# Reshaping a minibinder against Cas2

The starting design is a 63-residue minibinder that lays its strands and a loop against the CRISPR-associated endoribonuclease Cas2 from a Saprospiraceae bacterium.

Target sequence: MYYLIAYDISNDKTRRLAVKLCKKAGLTRVQRSLFMGAAPVPKIQDIRNELSPLLDPKTDSLTIQPLDKAAYQRLSFTGKKWSKKDIAREHDIIFI

Starting design: QNPYVLKIFIPLSSGKIQVLLIYDSENPDGKDKLIRVGTFDTKEEAEKAAEEAAKEYEKRRSQ

A model of the two together, with the target as the first chain:
Amino acid sequence: MYYLIAYDISNDKTRRLAVKLCKKAGLTRVQRSLFMGAAPVPKIQDIRNELSPLLDPKTDSLTIQPLDKAAYQRLSFTGKKWSKKDIAREHDIIFI
Amino acid sequence: QNPYVLKIFIPLSSGKIQVLLIYDSENPDGKDKLIRVGTFDTKEEAEKAAEEAAKEYEKRRSQ
Repeated sequence: MYYLIAYDISNDKTRRLAVKLCKKAGLTRVQRSLFMGAAPVPKIQDIRNELSPLLDPKTDSLTIQPLDKAAYQRLSFTGKKWSKKDIAREHDIIFI
Repeated sequence: QNPYVLKIFIPLSSGKIQVLLIYDSENPDGKDKLIRVGTFDTKEEAEKAAEEAAKEYEKRRSQ
């Protein structure tokens, strides 16, 4: 199962924990607060369970989006620093 | 203005498209800004909404 995890976390300690958990799950860091890749469901549950109680509901957000392979391959990204070629190669994603 | 923005288009099982923006802003804590734009029926609508949301955020920030 593939996942996209993106977050906006105000507390420094909580944000460092998010990085650690996402890396431990084997996700690739695409940007400072953006992780993607295939991961075991139990590792994703750890991320959700450990971070959720630490989030400030007024200022923080945590997105964990499960994606099948077809949806993951159809993820689309645009931005000045993003190369379609580099992203497609690293994550096996096809830009349209 | 100084934003680096990443626009993310997530195809959902419903057939709709969820749009996120991530800004790599200067932040002493190393924090990105995440904007949840919404969910849209078509890629064209999603792209327009992403552009409009980005313009609005950048306008507010530059003022």

The binder's first strand pairs with the backbone of target S76 and T78, while its L6, I8 and I10 cover a hydrophobic surface that includes target L4, L75 and F77. The second strand and the following loop meet polar target residues, among them D8, R15, Q31 and R32. The third strand rests on target A6 through D8.

All structures and outcomes here come from computational prediction, not from measurement.

## Trial 1: K31I + K33Y

Is K31I + K33Y beneficial, detrimental or neutral?

Prediction: Strongly detrimental. Binder K31, in the loop, forms a salt bridge with target D8, which third-strand K33 also grazes. The variant cannot be placed reliably, so its contacts are unknown, but removing positive charge beside an aspartate is a plausible cause.

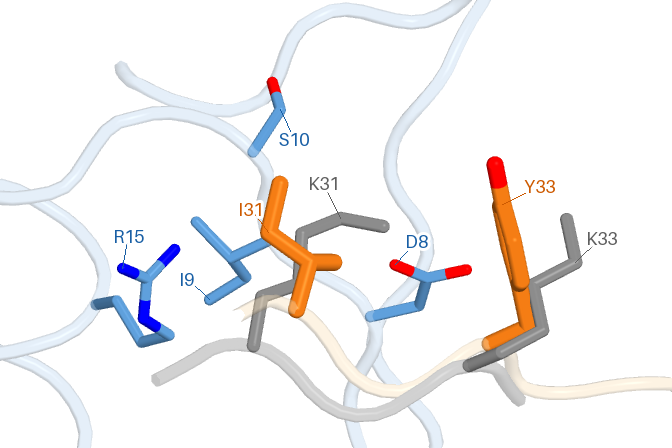
K31I + K33Y, with old side chains gray, new ones orange, and target D8, I9, S10 and R15 blue. Here and below, any dashes link polar atoms that lie close in one sampled model; the discussion ignores those that don't recur across predictions.

## Trial 2: L6P + I8V

What does L6P + I8V do to the interaction?

Prediction: It loosens it greatly. In the first strand, binder L6 lies against target F77 and W82, and binder I8 against target L34 and F77. No dependable arrangement emerges for the variant. Proline may distort the strand, and valine offers less hydrophobic bulk.

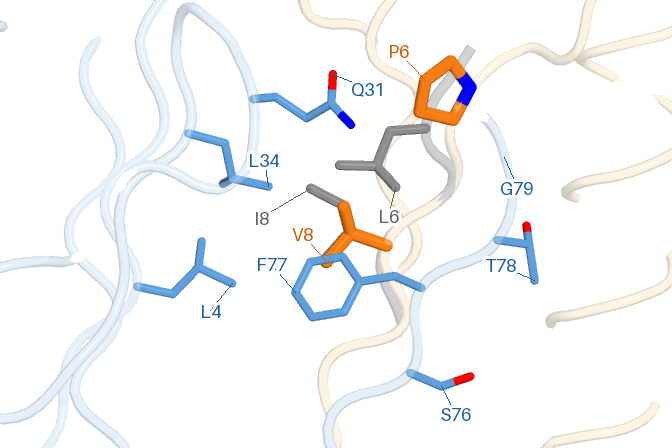
L6P + I8V beside target L4, L34 and F77.

## Trial 3: D24E + K31R

Does D24E + K31R tighten or loosen the modelled complex?

Prediction: It tightens it, and this becomes the working design. Binder R31 keeps the salt bridge to target D8 and also reaches target D60 and the T59 backbone. Second-strand E24 trades salt bridges with target R32 and K81 for a hydrogen bond to Q31 and packing against Q31 and R32. Either mutation could supply the gain.

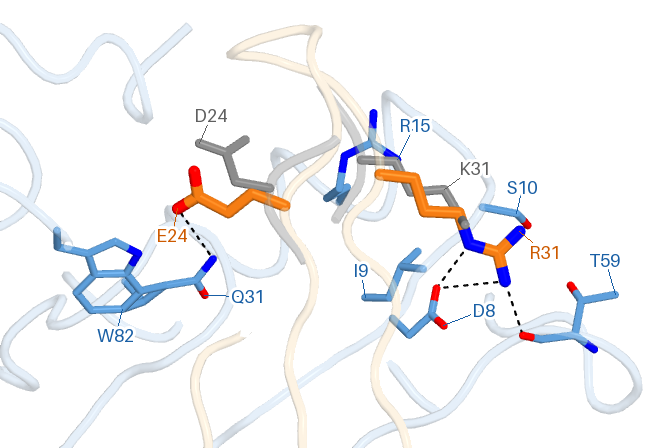
D24E + K31R with target D8, S10, Q31 and T59.

## Trial 4: E24L

Is the E24L version a better binder than the working design?

Prediction: No, they are on par, so E24 stays. Leucine still leans on target Q31 but gives up the hydrogen bond and the contact with target R32, suggesting that these are dispensable here.

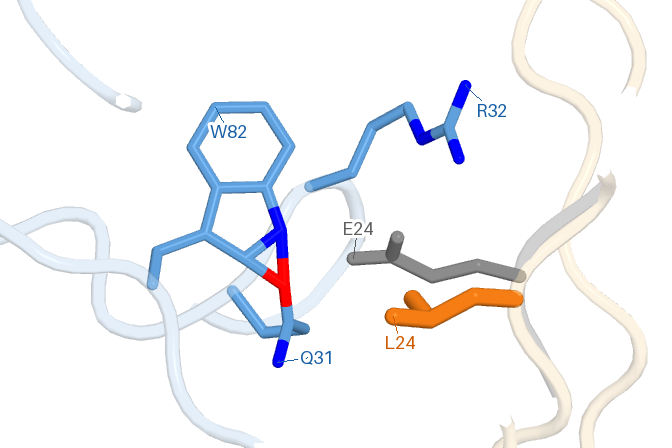
E24L near target Q31, R32 and W82.

## Trial 5: F9L + R31L

Is the effect of F9L + R31L on affinity enhancing, neutral or detrimental?

Prediction: Detrimental, by a wide margin. Binder L9 keeps the backbone pairing with target S76 but loses phenylalanine's packing there. Binder L31 only skims the surface and cannot form arginine's salt bridges with target D8 and D60. Both losses may matter.

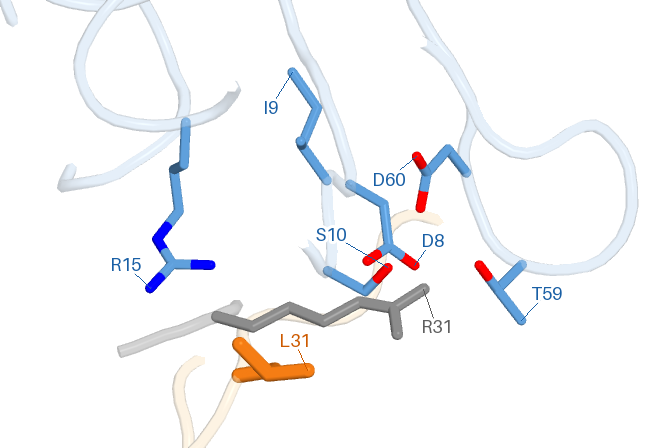
R31L beside target D8, S10 and D60.

## Trial 6: L20K + R31K

With a budget only for improved binders, does L20K + R31K qualify?

Prediction: It doesn't; binding falls sharply, and the variant's placement is uncertain. Second-strand L20 sits lightly against target L4 and A6, a nonpolar setting that probably disfavors a charge. Lysine at binder position 31 may also miss arginine's link to target D60.

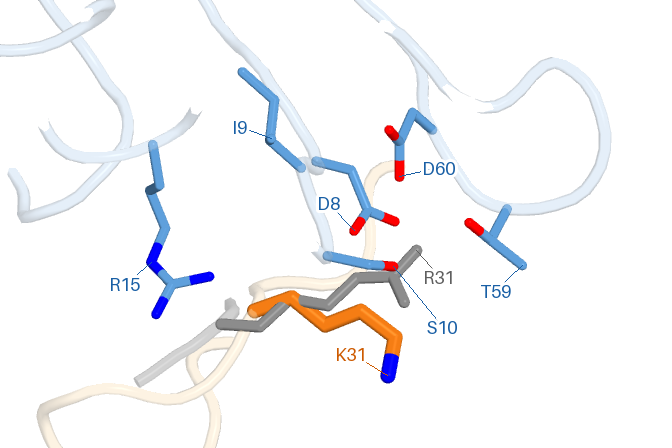
R31K near target D8, T59 and D60.

## Trial 7: P3I + K33R

Which label fits P3I + K33R: beneficial, detrimental or neutral?

Prediction: Beneficial, and both mutations join the working design. Binder R33 turns a glancing contact with target D8 into a salt bridge. Binder I3, like the proline before it, only brushes the target around K80, though it may suit the first strand better. Their contributions cannot be separated.

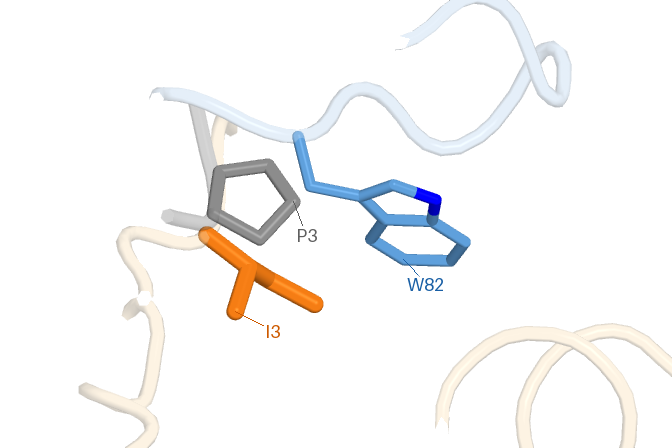
P3I beside target W82, with the old binder laid onto the new pose.

## Trial 8: N2W + R31K

How does N2W + R31K affect the interaction?

Prediction: It loosens it considerably. Binder position 2 remains peripheral, near target W82. Binder K31 holds on to target D8 and T59 but lacks the salt bridge to D60, the likelier source of the loss.

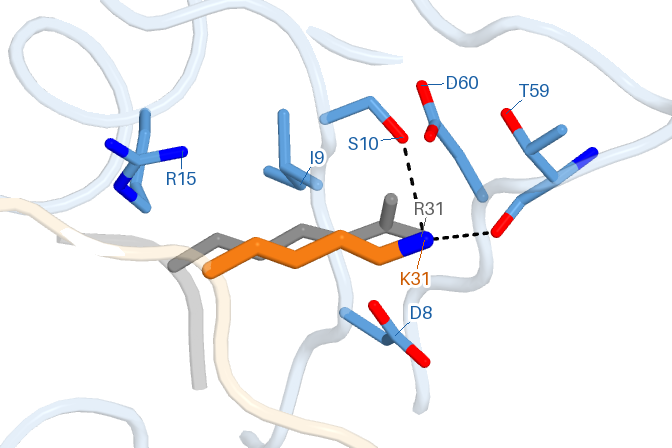
R31K with target D8, S10, T59 and D60.

## Trial 9: R31L + R33K

Is the modelled complex tighter or looser with R31L + R33K?

Prediction: Much looser. Binder L31 retains only packing against target S10, and binder K33 hardly reaches target D8. Their salt bridges to the acidic patch are gone, which probably explains the decline.

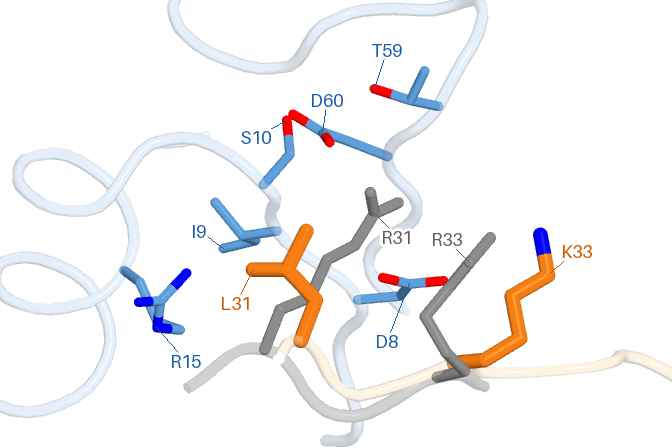
R31L + R33K around target D8, S10 and D60.

## Trial 10: R31K

Does R31K alone make a better binder than the working design?

Prediction: No, a far poorer one. Lysine preserves the salt bridge to target D8 and the packing against I9 and S10, but loses target D60 and the T59 backbone. Charge alone seems insufficient: arginine's longer, branched side chain can engage these partners together.

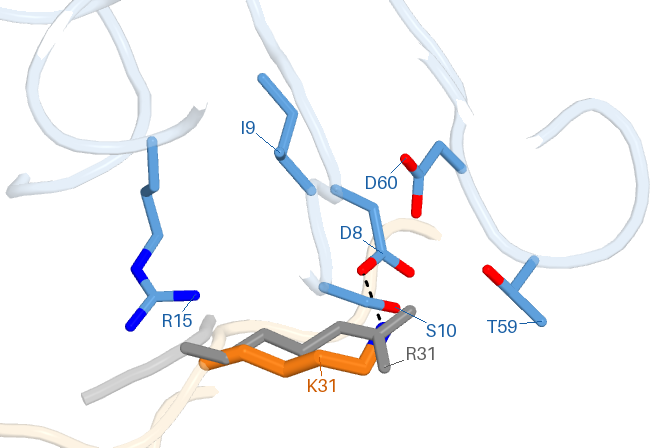
R31K among target D8, I9, S10, T59 and D60.

## Trial 11: I10L + P11R

How should the effect of I10L + P11R on affinity be classified?

Prediction: Severely detrimental. Binder I10 ordinarily nestles among target L4, L67 and L75, with binder P11 against target A71, R74 and L75. The variant shifts toward the target's terminal I96 and loses its strand pairing with target T78. The original pair may help hold the strand in register.

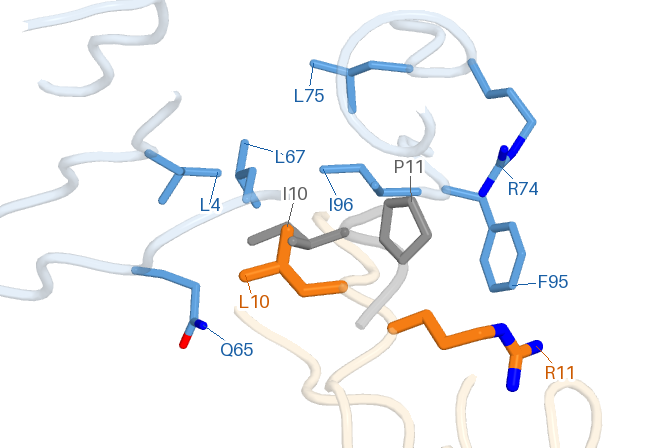
I10L + P11R with target L4, Q65, L75 and I96.

## Trial 12: S25W + E58L

If only gains in binding count, does S25W + E58L make the cut?

Prediction: It doesn't; binding goes down. Tryptophan forfeits the hydrogen bonds from second-strand S25 to target R32. In the binder's helix, L58 finds target W82 and I87 where glutamate has no stable contact, but this apparently fails to compensate.

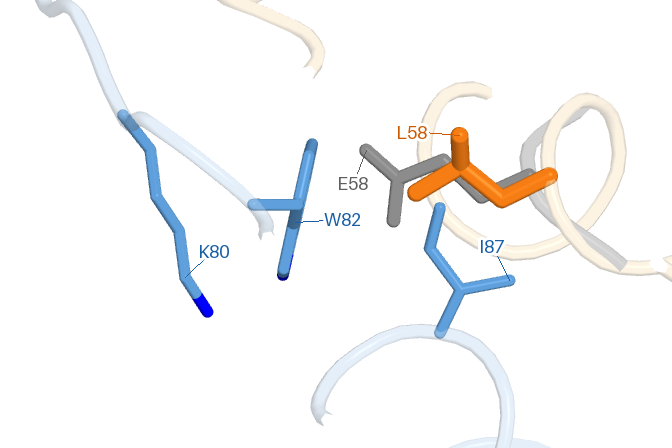
E58L beside target K80, W82 and I87.

## Trial 13: I10Y

Is I10Y best called beneficial, detrimental or neutral?

Prediction: Highly detrimental. Tyrosine still touches target L4 and L75 but meets Q65 instead of L67, and neighboring binder F9 and P11 lose some packing. The larger, more polar ring probably fits this hydrophobic site poorly.

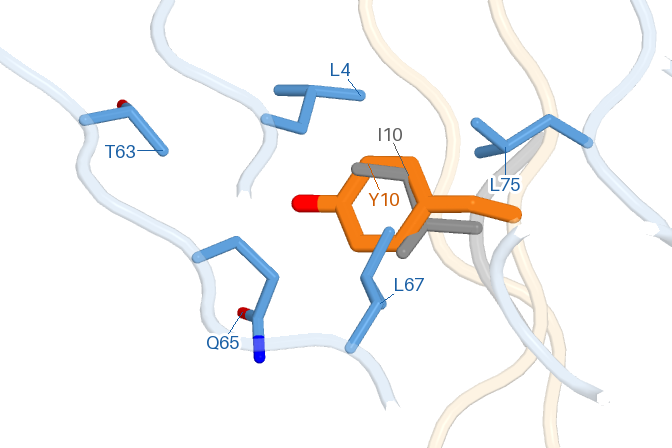
I10Y among target L4, Q65, L67 and L75.

## Trial 14: N2R

What happens to the interaction with N2R?

Prediction: Nothing notable; it holds, and N2 is retained. Asparagine grazes target K81 and W82, whereas arginine lies near the like charge of target K80. The binder's tip may be flexible enough to tolerate this.

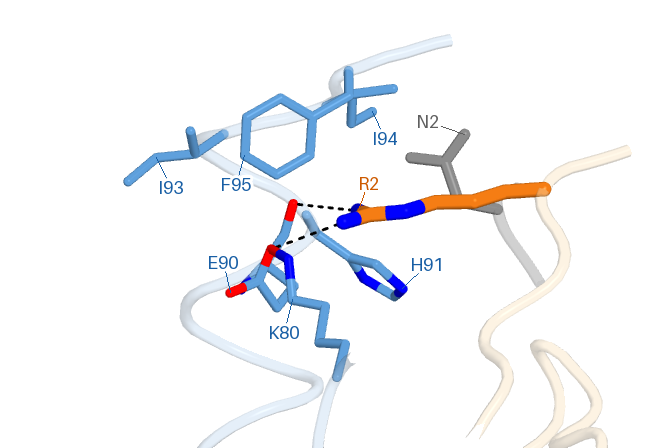
N2R near target K80, E90 and I93, with the old binder laid onto the new pose.

## Trial 15: L34G

Does the binder mutation L34G tighten or loosen the complex?

Prediction: It loosens it markedly. Glycine maintains the backbone hydrogen bond to target D8 but has no side chain to cover target A6, Y7 and D8. Lost packing, perhaps with a floppier third strand, is the likely reason.

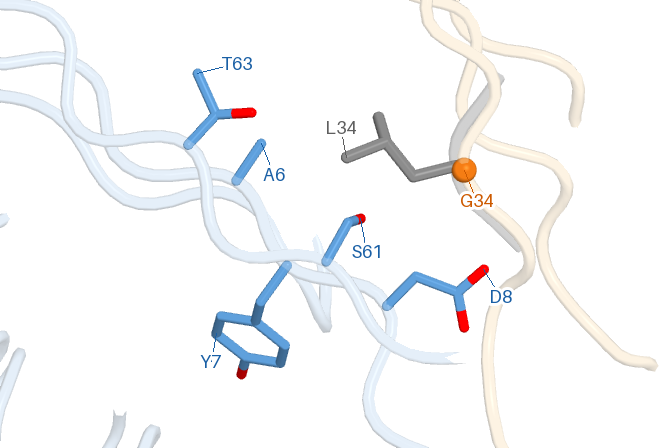
Binder L34G over target A6, Y7 and D8.

## Trial 16: D32W

Would the D32W version outperform the working design?

Prediction: No, it binds much more weakly. In the loop, binder D32 hydrogen-bonds to target Q31 and S33 and pairs with the charge of target R32. The variant yields no trustworthy placement, but a bulky, neutral ring is unlikely to reproduce that network.

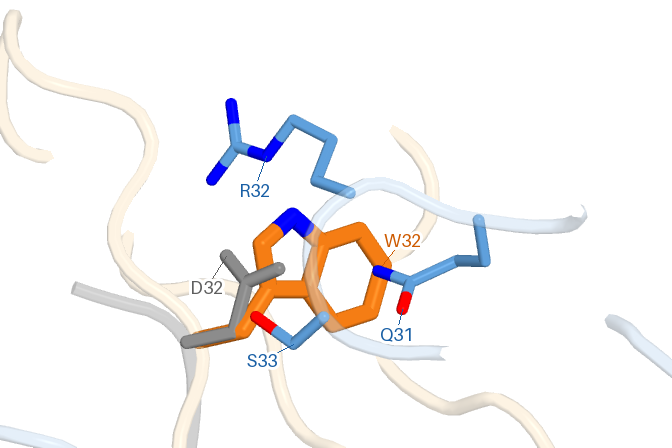
D32W beside target Q31, R32 and S33, with the variant laid onto the earlier design's pose.

## Trial 17: S25D

For affinity, is S25D enhancing, neutral or detrimental?

Prediction: Enhancing, and it enters the working design. The backbone hydrogen bond to target R32 persists, while serine's side-chain hydrogen bond becomes a salt bridge. Binder E24 now pairs with that arginine too, so better charge matching probably accounts for the gain.

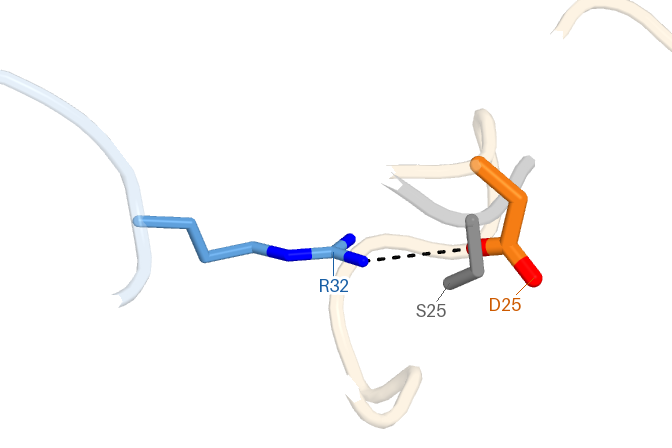
S25D next to target R32.

## Trial 18: I22R + L34N

Does I22R + L34N earn a place in a budget reserved for stronger binders?

Prediction: It doesn't; binding drops steeply. Second-strand I22 makes only light contact, whereas arginine hydrogen-bonds to target Q31 and the Y7 and S33 backbones. Binder N34 keeps its backbone bond to target D8 but sheds leucine's packing, as glycine does. That loss may dominate, though burying arginine could also be costly.

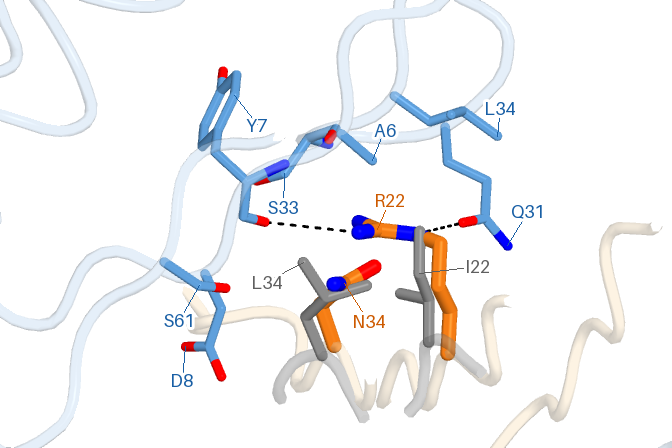
I22R + L34N with target A6, Y7, D8, Q31 and S33.

## Which design comes out best?

The best design carries P3I + D24E + S25D + K31R + K33R. It has a confidently modelled interface and is predicted to bind far better than the start.

Final design: QNIYVLKIFIPLSSGKIQVLLIYEDENPDGRDRLIRVGTFDTKEEAEKAAEEAAKEYEKRRSQ

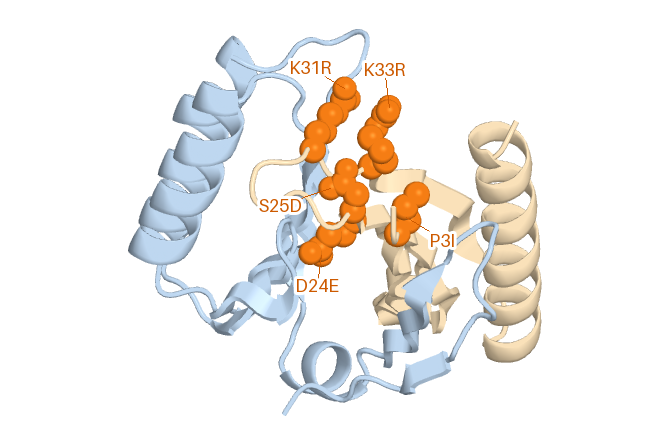
The final complex, with the target pale blue, the binder pale orange, and side chains that differ from the start as orange spheres.

## What does this target want from a binder?

The predictions favor a strand that pairs with target S76, T78 and K80 and presents well-fitted nonpolar side chains, as binder L6, I8, F9, I10 and P11 do. Only position 10 among these is tested alone, and it prefers isoleucine to tyrosine. Binder L34 supplies further packing over target A6 through D8.

They also favor matched charges. Arginine at binder position 31 spans target D8 and D60, possibly helped by binder R33, while aspartates at binder positions 25 and 32 face target R32. Binder positions 2 and 24 appear more tolerant.

In the binder, the predictions argue against lysine at 31, tryptophan at 32 and loss of the leucine at 34. Less directly, paired mutations caution against nonpolar residues at 31, proline at 6, tryptophan at 25, and positive charges at 11, 20 or 22.